The target was an SLH domain-containing protein from Bacteroidota.

Target sequence: MNKYGLIAIKSTQNFKENYSITEIYSRTAQVIFDSKSSQEKSCPKATYLGLCEEGLVKGIPEGKYTRSIDNKAYAVKAIKILKQTSQTLFSPKELWEQLELGNKSHNSQMDVVLALWENGLIVN

Starting minibinder sequence: MLEIVYTERGPQILRDSNDREARDIALDVLERMMNILVNHDLSDEQIEQFGRAVERQLLKRVPGAKSASIKVTRTPAGGFRLDMVLRHRPRNQ

Computed backbone of the complex, before any changes:
Amino acid sequence: MNKYGLIAIKSTQNFKENYSITEIYSRTAQVIFDSKSSQEKSCPKATYLGLCEEGLVKGIPEGKYTRSIDNKAYAVKAIKILKQTSQTLFSPKELWEQLELGNKSHNSQMDVVLALWENGLIVN
Amino acid sequence: MLEIVYTERGPQILRDSNDREARDIALDVLERMMNILVNHDLSDEQIEQFGRAVERQLLKRVPGAKSASIKVTRTPAGGFRLDMVLRHRPRNQ
Repeated sequence: MNKYGLIAIKSTQNFKENYSITEIYSRTAQVIFDSKSSQEKSCPKATYLGLCEEGLVKGIPEGKYTRSIDNKAYAVKAIKILKQTSQTLFSPKELWEQLELGNKSHNSQMDVVLALWENGLIVN
Repeated sequence: MLEIVYTERGPQILRDSNDREARDIALDVLERMMNILVNHDLSDEQIEQFGRAVERQLLKRVPGAKSASIKVTRTPAGGFRLDMVLRHRPRNQ
């Protein structure tokens, strides 16, 4: 599991109603990464916040946390695939390929999705 | 031949092979599949089929895998036990 999957798990586990999930994510990323560019890498961050926005992450209220349309859509589609194939093990690359996005490059989005899914943090 | 018992307490290697890569990949498959098993509320039918799913993943991911057998049982503590028997060709000739 890469560091972006770990940030997603820790952000979910550390969520407190007194703080927004965006603030919790930023604090978690600061603990795990030294550089601001890694902390703020858009694809995995938008994936996580997009899933939260849709109410798909356990314990996190739905809302508006990201302006991303594409990374949220990829994450939601990936969750649908995982629910239909709950007994299948995917690598991040394999799950990305299931989205059928042509030559679009994977950028840690499925690392986030798989970390949450495998650790039981996705709403049924 | 590689024989592993995997529970929520972790792996117990009953029979090791001389191929560390095959063992490490098999352990990774067992750990990740165990996470799916314990974190999703599967029916008894789905739990029965889960062993076949683990076998398919072992055959797909372990280099030189020839056969895989998985038995899934519940432990007295309410968790799960995976009993694996894996036959594979060693990676080095």

All structures and binding outcomes here were computed, with no affinity measurements behind them.

The first variant, R61E in binder helix 2, was predicted to impair binding severely relative to the starting design, which served as the reference. R61 had formed a salt bridge with target E94 and a hydrogen bond to the backbone of target L89. With glutamate, the binder could not be placed reliably, plausibly because one negative charge now faced another.

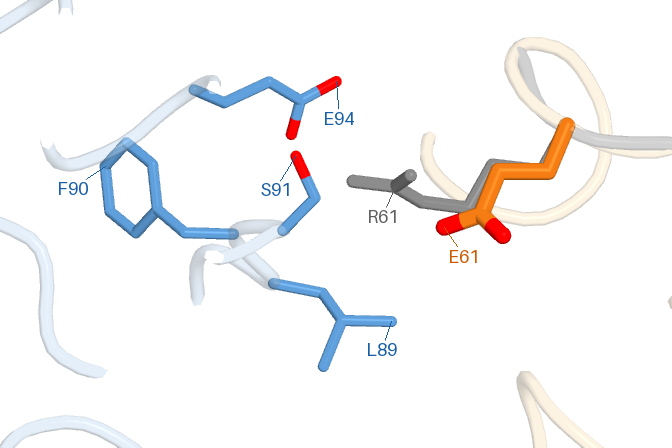
R61E laid onto the reference pose near target L89 and E94, with the old side chain gray, the new one orange and target residues blue. Here and below, any dashes link polar atoms that lie close in one sampled model; the text goes by what most predictions agree on, which may be fewer bonds.

R32M, in helix 1, lowered predicted affinity. The arginine had rested against target L89 and E118, pairing with the charge of E118 and hydrogen-bonding to the backbone of target F90. Methionine offers a long chain but neither polar interaction, which may explain why no dependable binding pose emerged. R32 was kept.

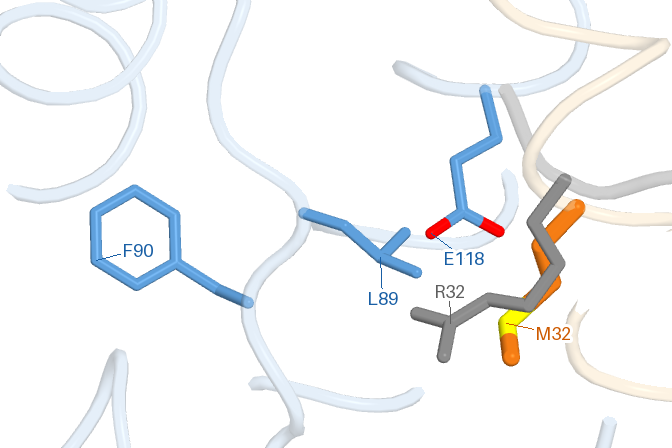
R32M beside target L89, F90 and E118.

N39H and H40L, made together where helix 1 runs into a loop, were predicted to impair binding and were set aside. N39 had hydrogen-bonded to the backbone of target E118 and touched target N119 and G120, while H40 had lain against target W117 and bonded to its backbone. The variant's placement was uncertain, and the effects of the two mutations could not be separated.

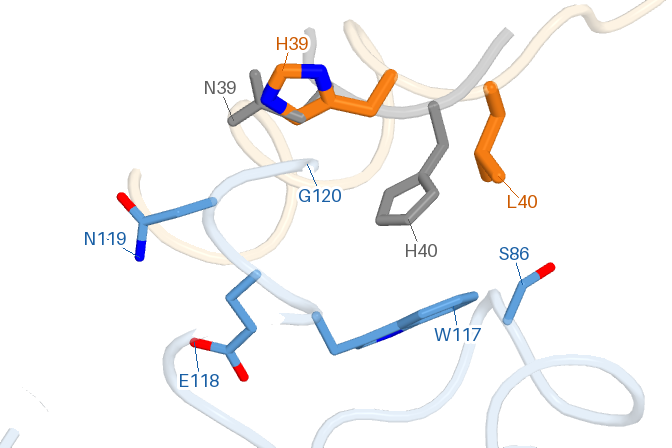
N39H and H40L with target W117, E118, N119 and G120.

With N39L alone, predicted affinity was far lower, and the reference stood. The model settled on no convincing complex. Leucine is close to asparagine in size, but its side chain cannot donate a hydrogen bond, suggesting that the link to the target E118 backbone mattered.

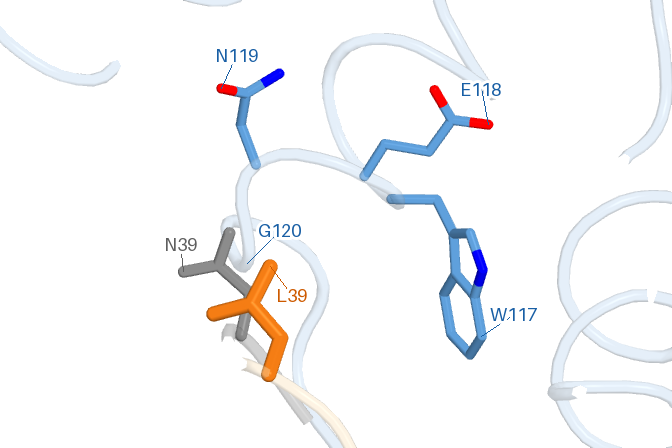
N39L near target W117, E118, N119 and G120.

N39T left predicted affinity about the same and was not adopted. Threonine, also short and polar, preserved the bond to the target E118 backbone and the contacts with N119 and G120. Elsewhere, binder F50 and Q57 gained interactions with target L89 as binder M33 and R61 lost theirs, and binder Q46 lost its backbone hydrogen bond to target Q87.

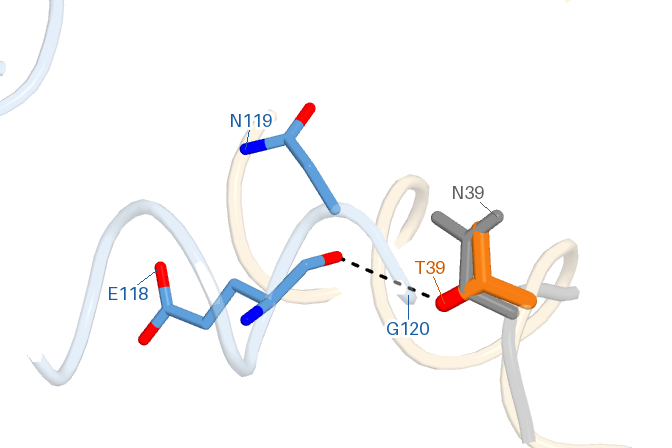
N39T beside target E118, N119 and G120.

Q57T, in helix 2, was predicted to improve binding. Glutamine had leaned on target L89, whereas the shorter threonine only grazed it. Binder Q49 took over from Q46 in hydrogen-bonding to target Q87, and binder M33 lost contact with L89. The contacts at position 57 did not explain the gain, though the helix may have settled differently. This variant became the reference.

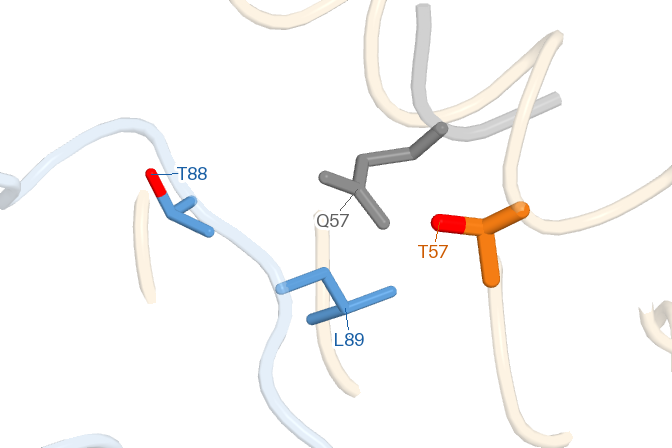
Q57T with target T88 and L89.

Predicted affinity fell with N35F in helix 1, so N35 stayed. Both side chains sat against target E118, and the contacts gave no clear cause. A nonpolar ring may simply be a poorer neighbor for a carboxylate than an amide is.

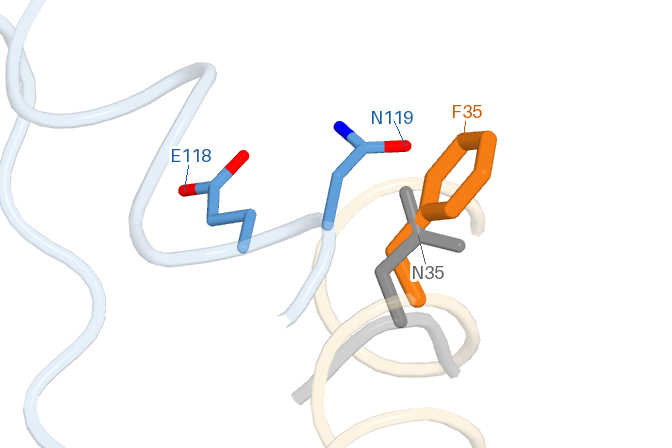
N35F near target E118 and N119.

I36H, one residue further along, was predicted to impair binding greatly and was dropped. I36 had packed against target E118, and with histidine there was no reliable pose. A polar ring probably fitted poorly into a space suited to a branched hydrocarbon.

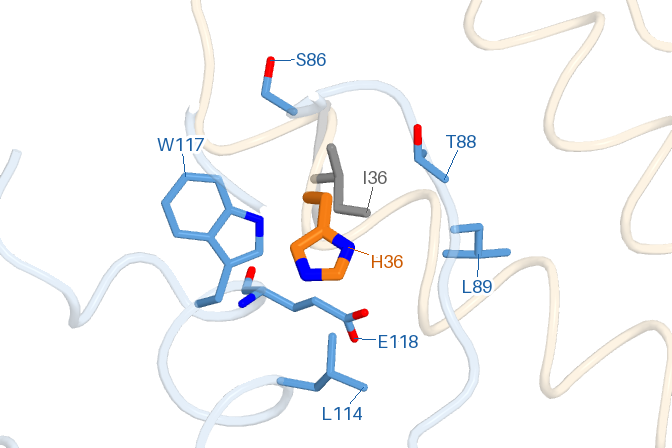
I36H laid onto the reference pose among target L89, L114, W117 and E118.

N39M gave a much lower predicted affinity. Methionine still reached target N119 and G120, but the hydrogen bond to the target E118 backbone was gone. Packing alone apparently could not replace it, and N39 remained.

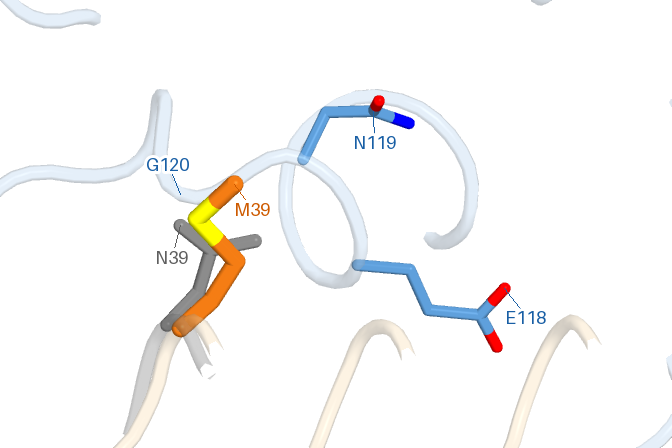
N39M beside target E118, N119 and G120.

For N39E, the prediction was also a large loss of affinity, leaving the reference unchanged. Contact with target N119 and G120 again survived without the bond to E118. A charged glutamate cannot donate to a backbone carbonyl, and it may also have been repelled by the target's acidic E118.

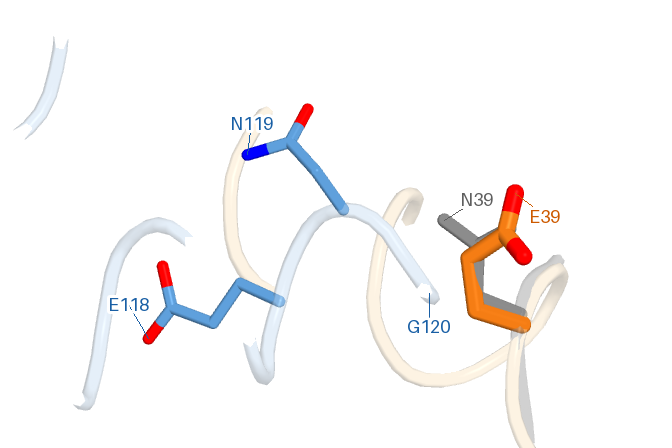
N39E with target E118, N119 and G120.

L42T, in the loop between the binder helices, was predicted to impair binding and was not retained. Leucine had only brushed target S86, and threonine made no lasting target contact. So marginal a contact hardly explained the result; leucine may also have supported the loop's shape.

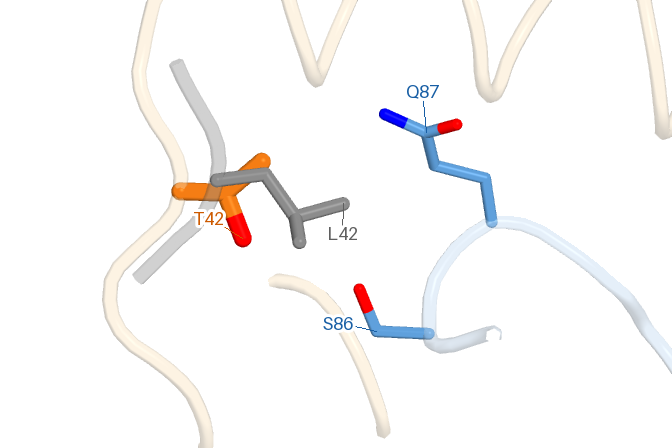
L42T near target S86 and Q87.

Combining N35H with F50D sharply lowered predicted affinity, and neither was kept. H35 maintained the contact with target E118. In helix 2, F50 had lain across target Q87, T88 and L89, whereas aspartate scarcely reached target S86 and Q87. Exchanging a broad hydrophobic ring for a small charged group was a plausible cost, although this variant did not isolate it.

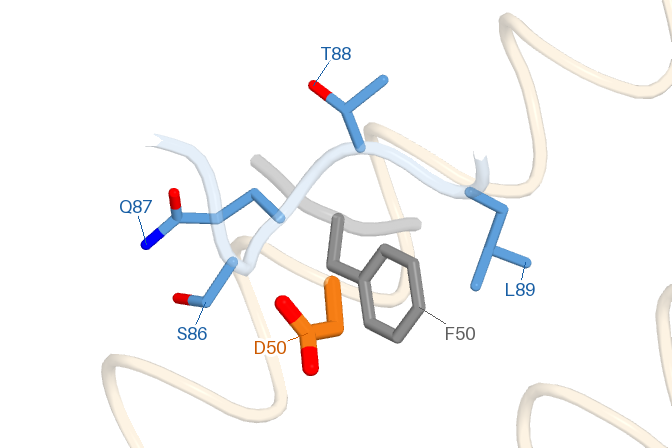
F50D with target S86, Q87, T88 and L89.

The single mutation F50Q was predicted to impair binding. Glutamine made only glancing contact with target S86, Q87 and L89. Even an uncharged replacement thus fell short, suggesting that this target loop favored the ring's wide nonpolar face. F50 stayed in the reference.

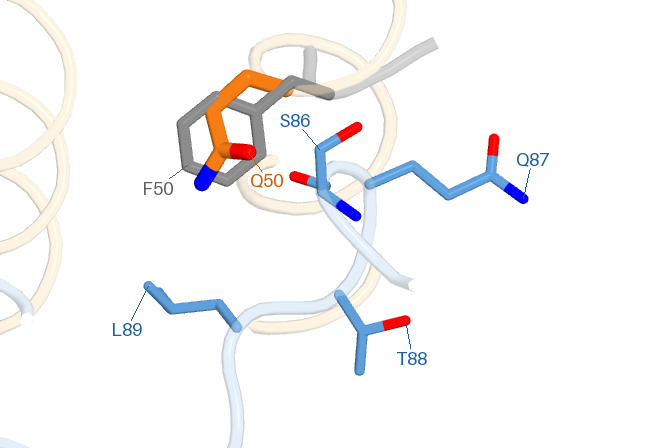
F50Q beside target S86, Q87, T88 and L89.

L42P came out lower in predicted affinity and was discarded. Proline gained contact with target Q87, but binder Q49 lost its hydrogen bond to that residue and binder N35 parted from target E118. Its constrained backbone may have reshaped the loop and disturbed both neighboring helices.

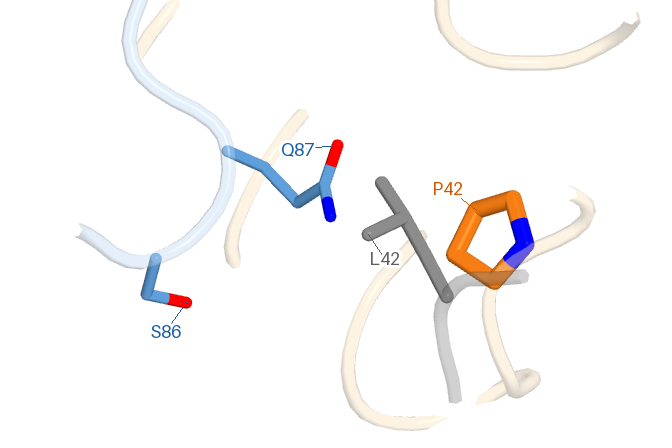
L42P near target S86 and Q87.

A53S and R61H, both in helix 2, were together predicted to improve binding. A53 had just skimmed target Q87, whereas serine hydrogen-bonded to the backbone of target L89, and binder T57 now sat against L89 too. R61 no longer had a persistent target contact in the reference, and histidine only lightly touched target E94. The added hydroxyl offered a plausible explanation, but neither mutation was tested alone. Both entered the reference.

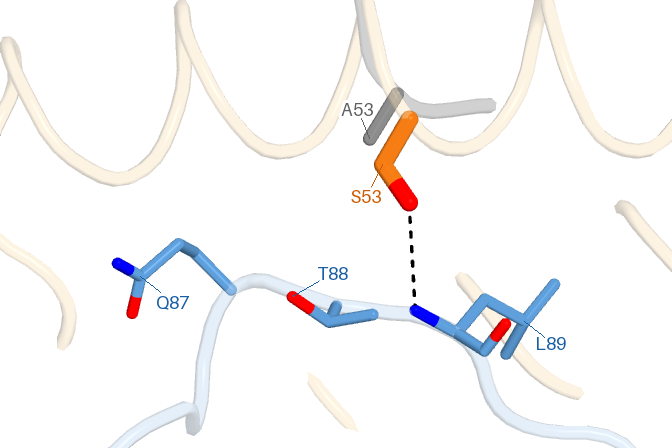
A53S with target Q87, T88 and L89.

Predicted affinity rose with V54G, also in helix 2. Valine had pressed against target L89, which glycine hardly touched. At target Q87, binder Q46 gained a contact while binder Q49 lost its hydrogen bond. These changes did not readily explain the gain, and glycine usually destabilizes a helix, but removing the side chain may have given the target loop room to settle. G54 was carried forward.

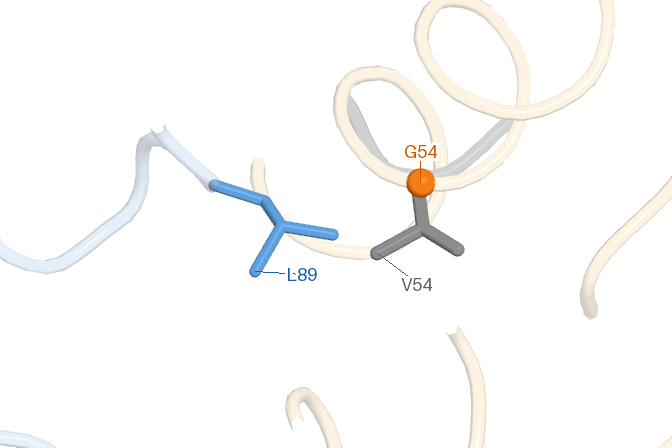
V54G beside target L89.

T57Q, which restored the starting residue, was predicted to improve binding and gave the new reference. Glutamine kept the packing against target L89 and added hydrogen bonds to its backbone and to target E94. Q57 had made neither bond in the starting design, so the intervening mutations at binder positions 53, 54 and 61 may have let its longer side chain reach these partners.

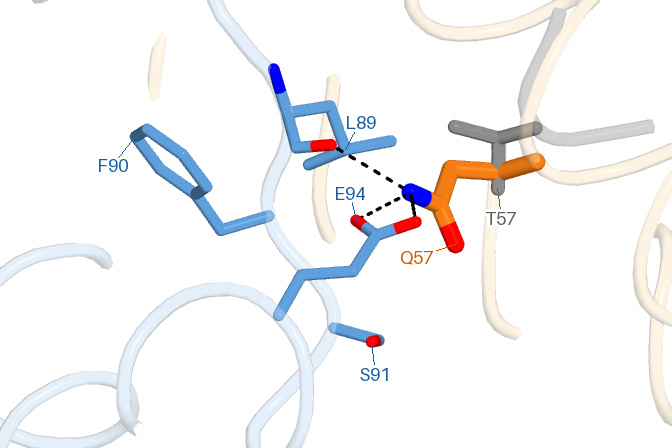
T57Q with target L89, F90, S91 and E94.

That variant was the best overall, with a far higher predicted affinity than the starting design and a confidently modelled interface. It differed from the start by A53S, V54G and R61H.

Final sequence: MLEIVYTERGPQILRDSNDREARDIALDVLERMMNILVNHDLSDEQIEQFGRSGERQLLKHVPGAKSASIKVTRTPAGGFRLDMVLRHRPRNQ

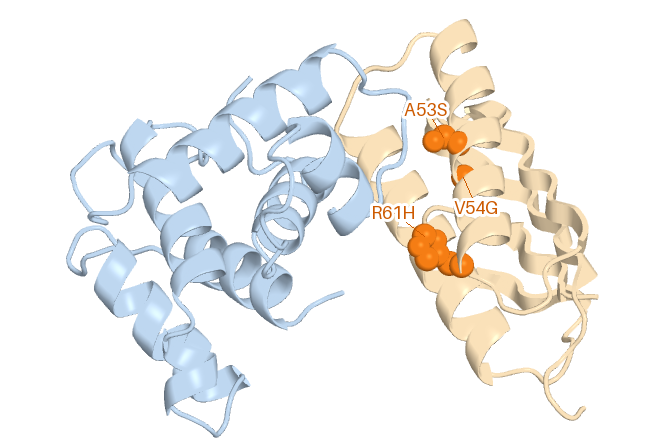
The whole final complex, with the target pale blue, the binder pale orange and side chains that differ from the start as orange spheres.

Taken together, the predictions favored a binder that engaged two stretches of the target, Q87 to E94 and W117 to G120, with hydrogen bonds to the backbone of each. In binder helix 1, R32 spanned them, bonding to the target F90 backbone and pairing with E118. Against target E118, the preferred binder residues were a branched hydrophobe at 36 and a small amide at 35. Position 39 called for a short hydrogen-bond donor, asparagine or threonine. Binder H40 held target W117, though it was never varied alone.

In binder helix 2, the predictions favored an aromatic ring at 50 over target Q87 and L89, and minimal bulk at 54. The best design also had a small hydroxyl at 53 bonding to the target L89 backbone, and in that setting glutamine was preferred to threonine at 57. Binder R56 and K60 supplied positive charge opposite target E94, with R56 also bonding to the L89 backbone.

The binder changes to avoid, according to the predictions, were an acid at 61, methionine at 32, phenylalanine at 35, a polar ring at 36, nonpolar or acidic side chains at 39, threonine or proline in place of L42, and polar replacements for F50.